Biochemist: The target is a universal stress protein from Pseudomonadota: MRTSTSRILFTTDLSKNSTYALHHAVSLAKSTGARLHILHVAEPMSEDARITMRLFFQDEAARETALRTRGEYIKAELDERQTAFWPTVAEENQSVRAQIDSIDVVEGHPAEVILRRSRELDCDLIVLGAHSHGFSQTFLGSVAKRVLRRATIPTLVVPYRPE

The starting nanobody, numbered sequentially along its chain, is: EVQLVESGGGLVQPGGSLRLSCAASGRGVPPLVMGWFRQAPGKGRELVASIMIFGGFTYYPDSVEGRFTISRDNAKRMVYLQMNSLRAEDTAVYYCAAFVRYPDGKELLYWGQGTQVTVSS

Computed backbone of the complex, before any changes:
Amino acid sequence: MRTSTSRILFTTDLSKNSTYALHHAVSLAKSTGARLHILHVAEPMSEDARITMRLFFQDEAARETALRTRGEYIKAELDERQTAFWPTVAEENQSVRAQIDSIDVVEGHPAEVILRRSRELDCDLIVLGAHSHGFSQTFLGSVAKRVLRRATIPTLVVPYRPE
Amino acid sequence: EVQLVESGGGLVQPGGSLRLSCAASGRGVPPLVMGWFRQAPGKGRELVASIMIFGGFTYYPDSVEGRFTISRDNAKRMVYLQMNSLRAEDTAVYYCAAFVRYPDGKELLYWGQGTQVTVSS
Repeated sequence: MRTSTSRILFTTDLSKNSTYALHHAVSLAKSTGARLHILHVAEPMSEDARITMRLFFQDEAARETALRTRGEYIKAELDERQTAFWPTVAEENQSVRAQIDSIDVVEGHPAEVILRRSRELDCDLIVLGAHSHGFSQTFLGSVAKRVLRRATIPTLVVPYRPE
Repeated sequence: EVQLVESGGGLVQPGGSLRLSCAASGRGVPPLVMGWFRQAPGKGRELVASIMIFGGFTYYPDSVEGRFTISRDNAKRMVYLQMNSLRAEDTAVYYCAAFVRYPDGKELLYWGQGTQVTVSS
């Protein structure tokens, strides 16, 4: 008996690499009928960074507001990227847009959040890009390595293919 | 990597106004936050105003609230400080600062060279 795919967790670092990987997740969702969850993990500030932020925001309420405002901006950017993505999707795959159950930003360490969210959402497949951002030519980024080492469900790692 | 250059300082009478500018140049990502600090002779450096570059949230300590306004122009990579109703105690060297979080996780605080503001009769 073949195991069906019904709930896919797609993770993005908001890069071109992730946009390429999202096309593959959409294709899989189309062929399987699976529901799709889109996740961006925003890393927390280090202790040193939090101390430095006190120089700029000298009371706790102001610091909380500053960080919330940035979080809202990140969510808006993720939403805008989704809106810009769908015109690039082949006509036969456009129906997948209705199969997206969530588009979320969650703060935390990427591999830990990805694994936790896959369990919380009862996902049976994780899809992520292979490369880190920037000019690094590392084939498999550190997040992908950590997820692959610990995942208990199938994980698809999509290498970046520049156009 | 980031270089900050302040301008707009000078001599002004009490009750007057000045506008300081900070140009951010160099390779890299936009700052997370930028701010203005000042240092009067014989005193420590103190915050005057700050702004989150994304989202635009501003913060002012009580001593300057209502008289100073920080703003940004992200396209020009500029941050401004409008100072109104200036007092002698505002006399100081004013420094622009930027805190940058790089994609690789590096976190750096950059300072400009400072611009003198003198409020005197």

Structural biologist: Every structure and outcome here comes from prediction, with no affinities measured.

Biochemist: What does F54W do in the binder's CDR2?

Structural biologist: Predicted binding stays about level, so the starting design remains the template. The larger ring keeps target Y73 and also reaches A76. Elsewhere, binder E107 gains a salt bridge to target R70, but hydrogen bonds to target P44, S46 and D59 disappear, perhaps offsetting the gains.

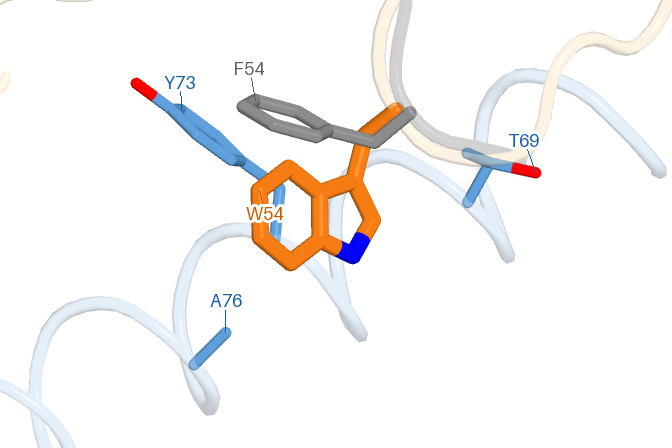
F54W near target T69, Y73 and A76, with the old binder overlaid on the new pose (old side chain gray, new orange, target blue). Here and below, any dashes link polar atoms that lie close in one sampled model; only those that persist from model to model count as bonds in the text.

Biochemist: And P30S, in CDR1?

Structural biologist: It is predicted to boost binding and becomes the template. Neither residue touches the target steadily, so the effect looks indirect; removing proline may let the loop settle differently. Binder S50, F54 and R101 gain contacts with target F57, E72 and I74, respectively, although the hydrogen bonds to P44, S46 and D59 are lost.

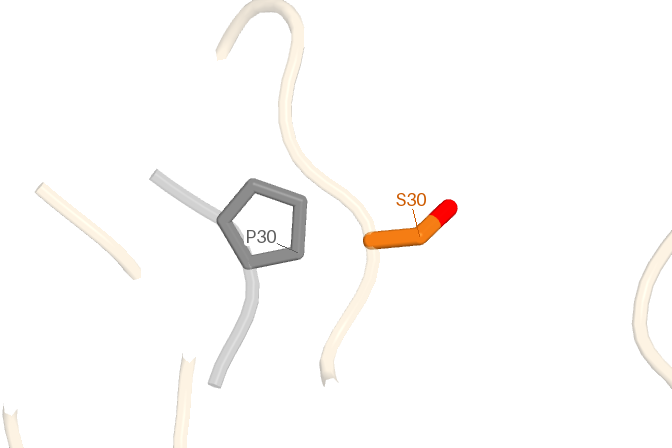
P30S, with no target residue close enough to draw.

Biochemist: How does S50I fare?

Structural biologist: This variant is expected to be a far weaker binder. In the template, this CDR2 serine lies against target F56 and F57 and hydrogen-bonds to the F56 backbone. Isoleucine lacks the hydroxyl and may crowd the spot, but its complex cannot be modelled reliably.

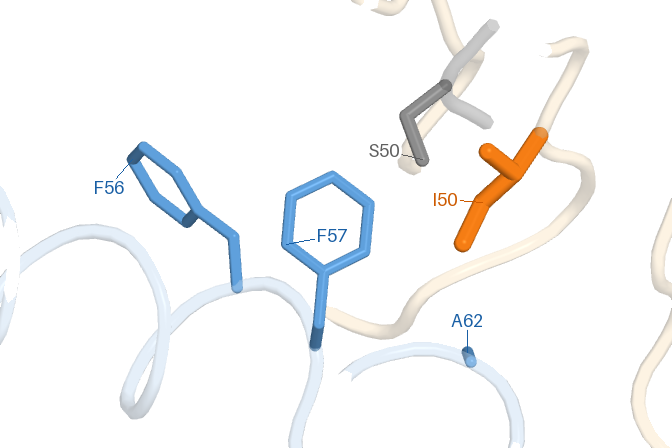
S50I beside target F56, F57 and A62.

Biochemist: What about M34V in CDR1?

Structural biologist: No real change in binding is predicted. Methionine and valine both only graze target F56, so there seems little to gain or lose. The template keeps M34.

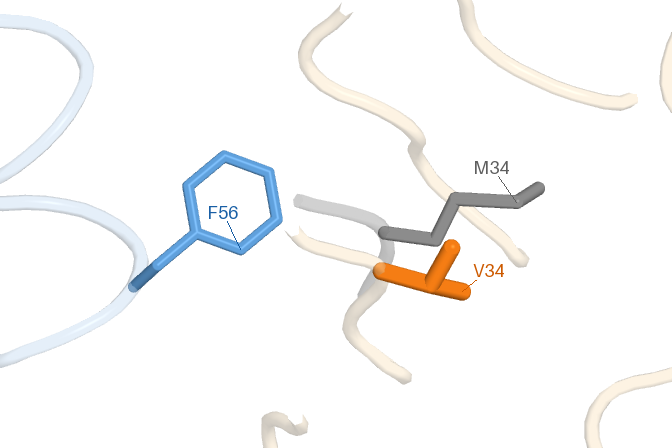
M34V near target F56.

Biochemist: What happens with G55R?

Structural biologist: We expect a stronger binder, and the substitution joins P30S in the template. This CDR2 glycine has no lasting target contact, whereas arginine forms a salt bridge with E72 on a target helix. That charge pairing plausibly explains the gain, and neighbouring binder F54 also picks up target T69.

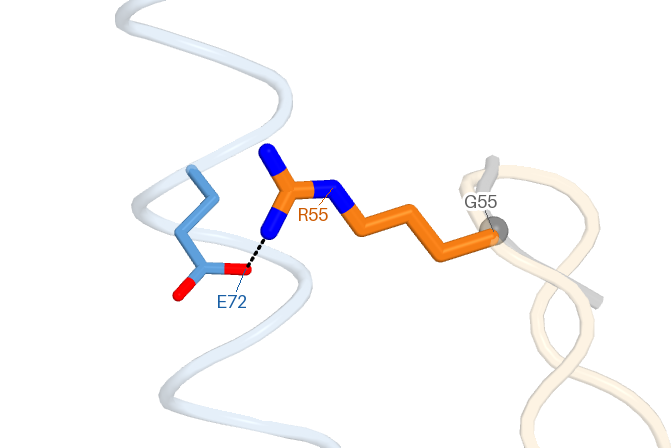
G55R with target E72.

Biochemist: And K106R, in CDR3?

Structural biologist: Expected binding is essentially unchanged, and K106 stays. The substitution preserves the positive charge, and neither side chain engages the target consistently.

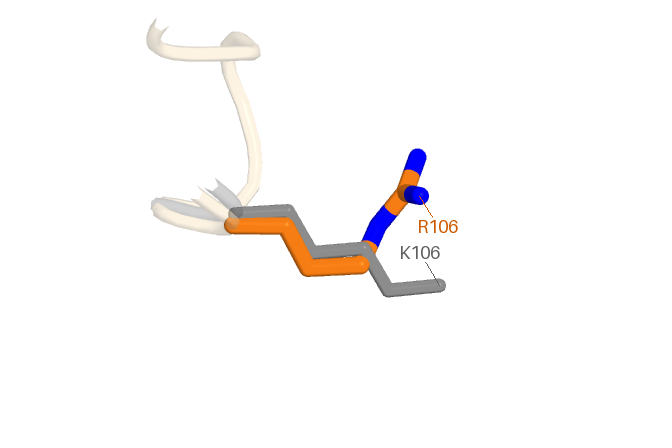
K106R, with no target residue within drawing range.

Biochemist: What does R101I do in the same loop?

Structural biologist: It is predicted to diminish binding. The arginine sits near the like charge of target R70, but also rests against Y73 and I74. Isoleucine trades these for target M45, while binder L32, S50 and M52 lose target Y73, F57 and R70, respectively. A few contacts form elsewhere, but the lost packing apparently outweighs both those and any relief from repulsion.

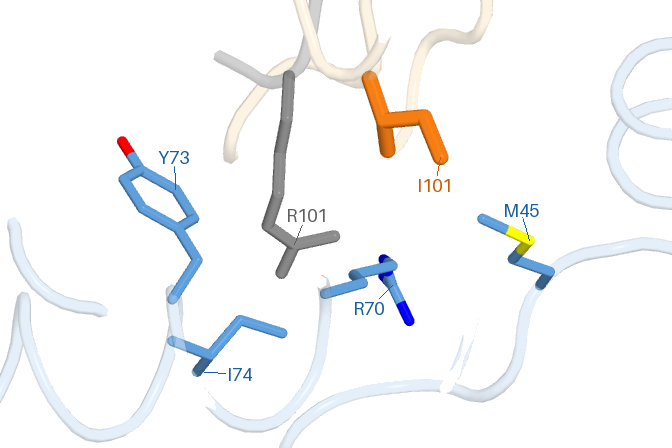
R101I among target M45, R70, Y73 and I74.

Biochemist: How about G35F in CDR1?

Structural biologist: Binding is predicted to diminish sharply, and no trustworthy pose emerges. The glycine only brushes target F56, but having no side chain may be what leaves room for that ring.

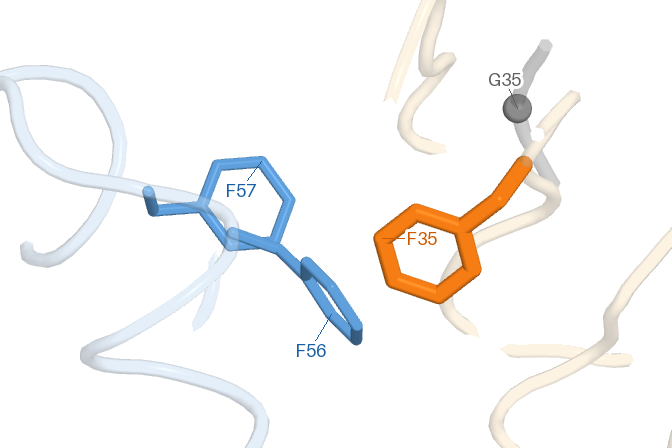
G35F near target F56 and F57.

Biochemist: What comes of F54P?

Structural biologist: The variant is expected to bind more weakly. The template's phenylalanine spreads across T69, E72, Y73 and A76 on the target helix, while proline reaches only Y73. A broad aromatic face seems to suit this surface.

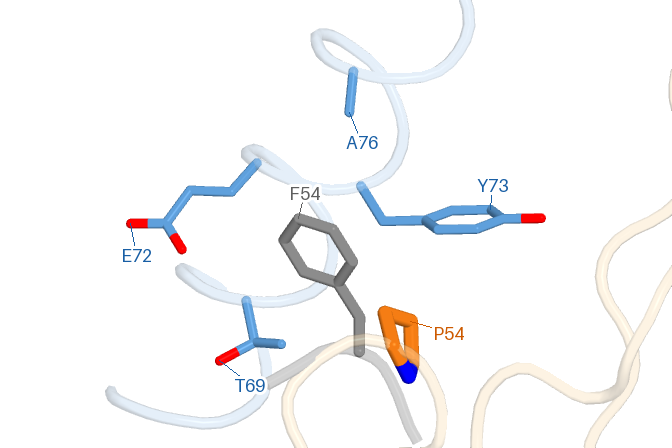
F54P against target T69, E72, Y73 and A76.

Biochemist: And Y59N, in CDR2?

Structural biologist: Predicted binding holds roughly steady, so Y59 stays. Tyrosine touches target F57, Q58 and A62. Asparagine keeps only the first, but adds a hydrogen bond to the target F56 backbone, which may compensate.

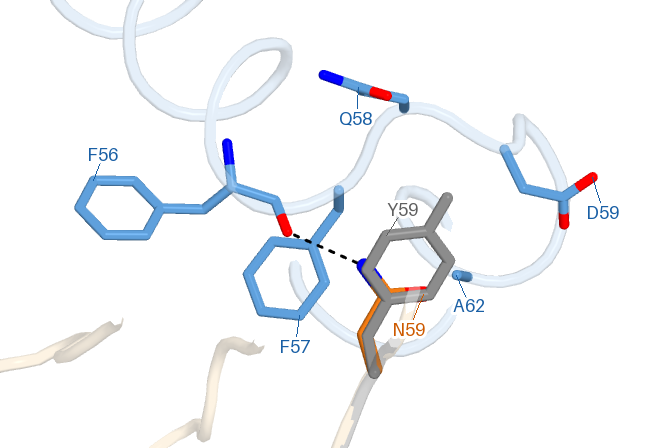
Y59N near target F56, F57, Q58, D59 and A62.

Biochemist: What is the effect of E107V?

Structural biologist: A much weaker binder is expected. Valine preserves this CDR3 position's contact with target A49 but cannot make the salt bridge to R70. Binder L32, S50 and M52 also lose contacts, and a new salt bridge from binder R101 to target E77 does not appear to make up for them. The glutamate may help hold the wider interface in place.

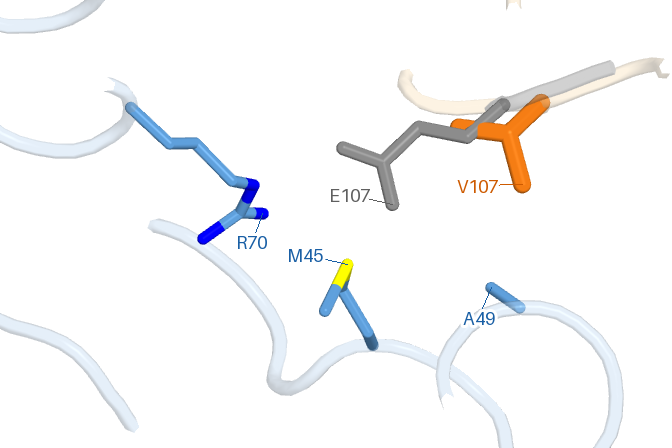
E107V with target M45, A49 and R70.

Biochemist: What about V33T in CDR1?

Structural biologist: It makes little difference to predicted binding, and V33 is retained. Threonine has nearly valine's shape and meets the same target rings, F56 and F57. Binder F99 gains target M45 without evident benefit.

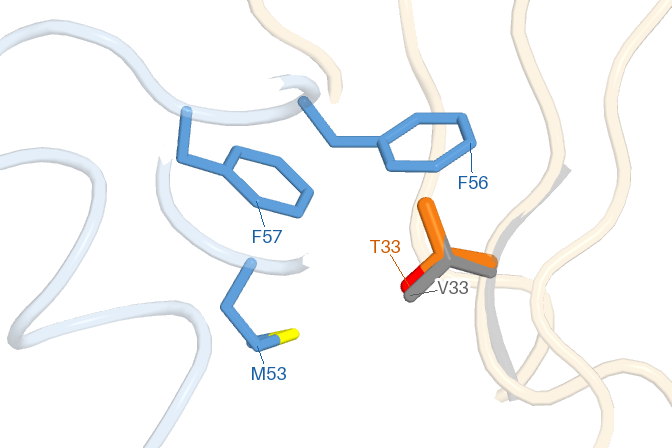
V33T near target M53, F56 and F57.

Biochemist: And G35N?

Structural biologist: This substitution is predicted to diminish binding greatly, leaving the pose uncertain. A modest polar side chain thus fares as poorly as a large aromatic one. I infer that the space by target F56, or the nanobody's own fold, favors glycine.

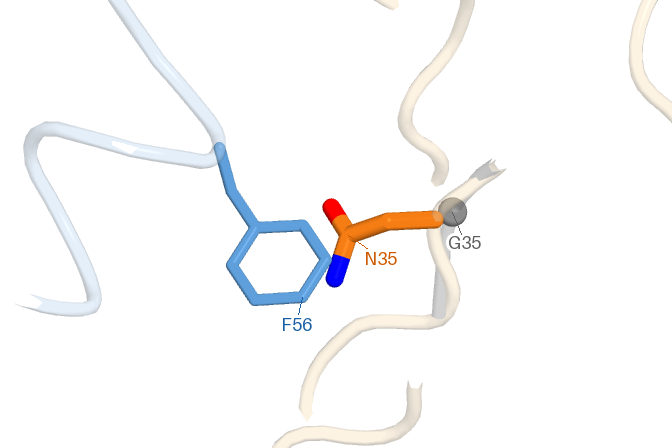
G35N near target F56, with the variant overlaid on the earlier design's pose.

Biochemist: How does L109D do in CDR3?

Structural biologist: Binding is expected to be about the same, and the template keeps L109. Leucine touches target T52 and F56, and aspartate only T52. Other binder residues surround F56, which may make this contact dispensable.

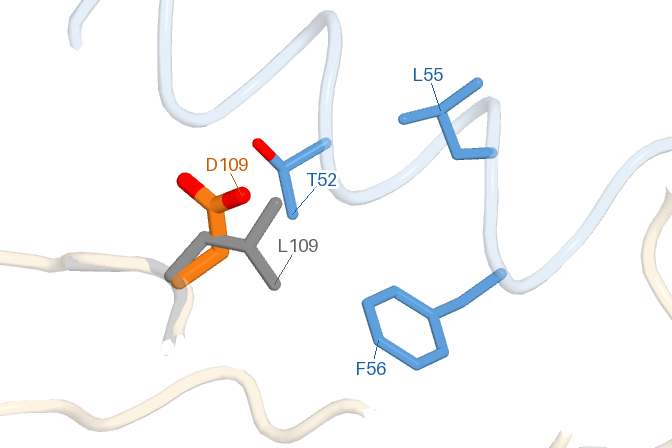
L109D near target T52, L55 and F56.

Biochemist: What about F57Y in the binder's CDR2?

Structural biologist: The prediction shows no appreciable shift in binding, so it is not adopted. Tyrosine still meets the target's own F57 and T65, but loses A62, while binder F54 loses target T69. The preserved ring contact may be what matters.

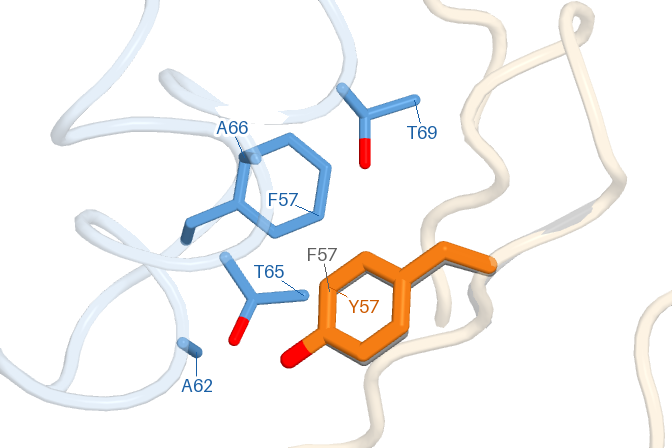
Binder F57Y among target F57, A62, T65, A66 and T69.

Biochemist: And S30H?

Structural biologist: The variant is expected to bind comparably, and S30 stays. Both residues merely skim target Y73. That fits the idea that the earlier gain comes from removing proline rather than from anything specific to serine.

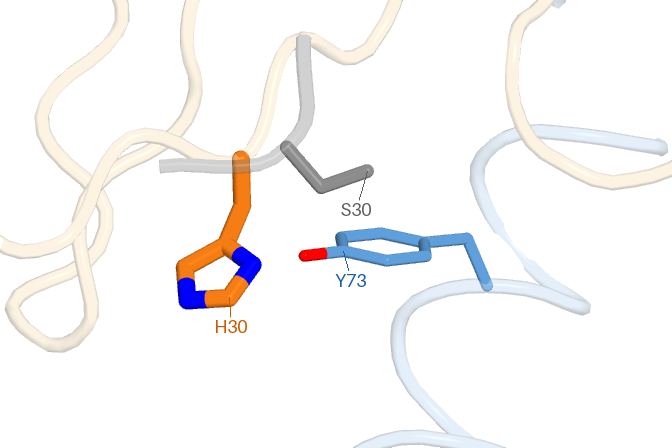
S30H near target Y73.

Biochemist: What does F54D do?

Structural biologist: It is predicted to diminish binding severely. Of the helix patch under the phenylalanine, aspartate keeps only Y73, and its negative charge may sit badly near target E72. Binder L32, S50 and R101 lose packing too, despite new hydrogen bonds elsewhere. Taken with tryptophan and proline, this suggests a preference for a large ring.

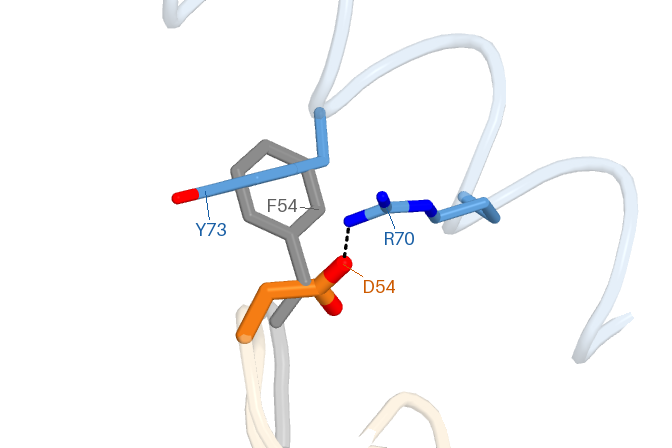
F54D near target R70 and Y73, with the old binder overlaid on the new pose.

Biochemist: Which design is best overall?

Structural biologist: The template carrying P30S and G55R has a confidently modelled interface and is expected to be a far stronger binder than the start: EVQLVESGGGLVQPGGSLRLSCAASGRGVSPLVMGWFRQAPGKGRELVASIMIFRGFTYYPDSVEGRFTISRDNAKRMVYLQMNSLRAEDTAVYYCAAFVRYPDGKELLYWGQGTQVTVSS

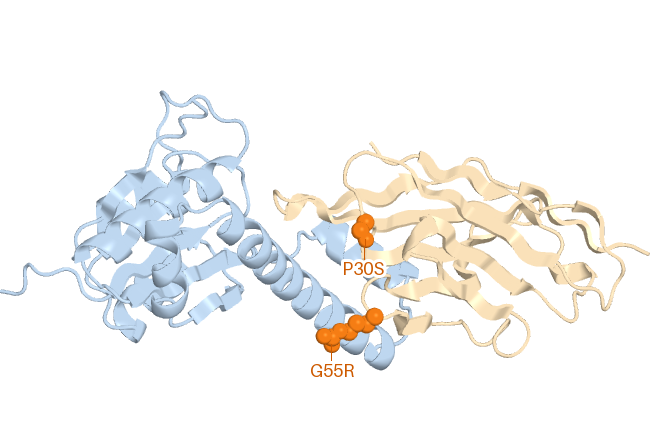
The final complex, with the target pale blue, the binder pale orange and side chains differing from the start as orange spheres.

Biochemist: So what does this target want from a binder?

Structural biologist: The predictions favor a largely hydrophobic cradle for the target's loop residues F56 and F57. Binder V33, F37, L47, M52, F57, Y59, A97 and F99 line it, though several of these are never varied. Close to target F56, they favor a small hydrogen-bonding serine at binder position 50 and glycine at 35.

Along the target helix from T69 to A76, they favor an aromatic ring at binder position 54, R55 paired with target E72, E107 paired with target R70, and the long R101 lying against target Y73 and I74. Serine or histidine suits position 30 better than proline, while binder positions 33, 34, 57, 59, 106 and 109 tolerate the substitutions tried.

The changes to avoid, by these predictions, are adding bulk at 35 or 50, removing the ring at 54, and replacing the charged side chains at 101 or 107 with short hydrophobic ones.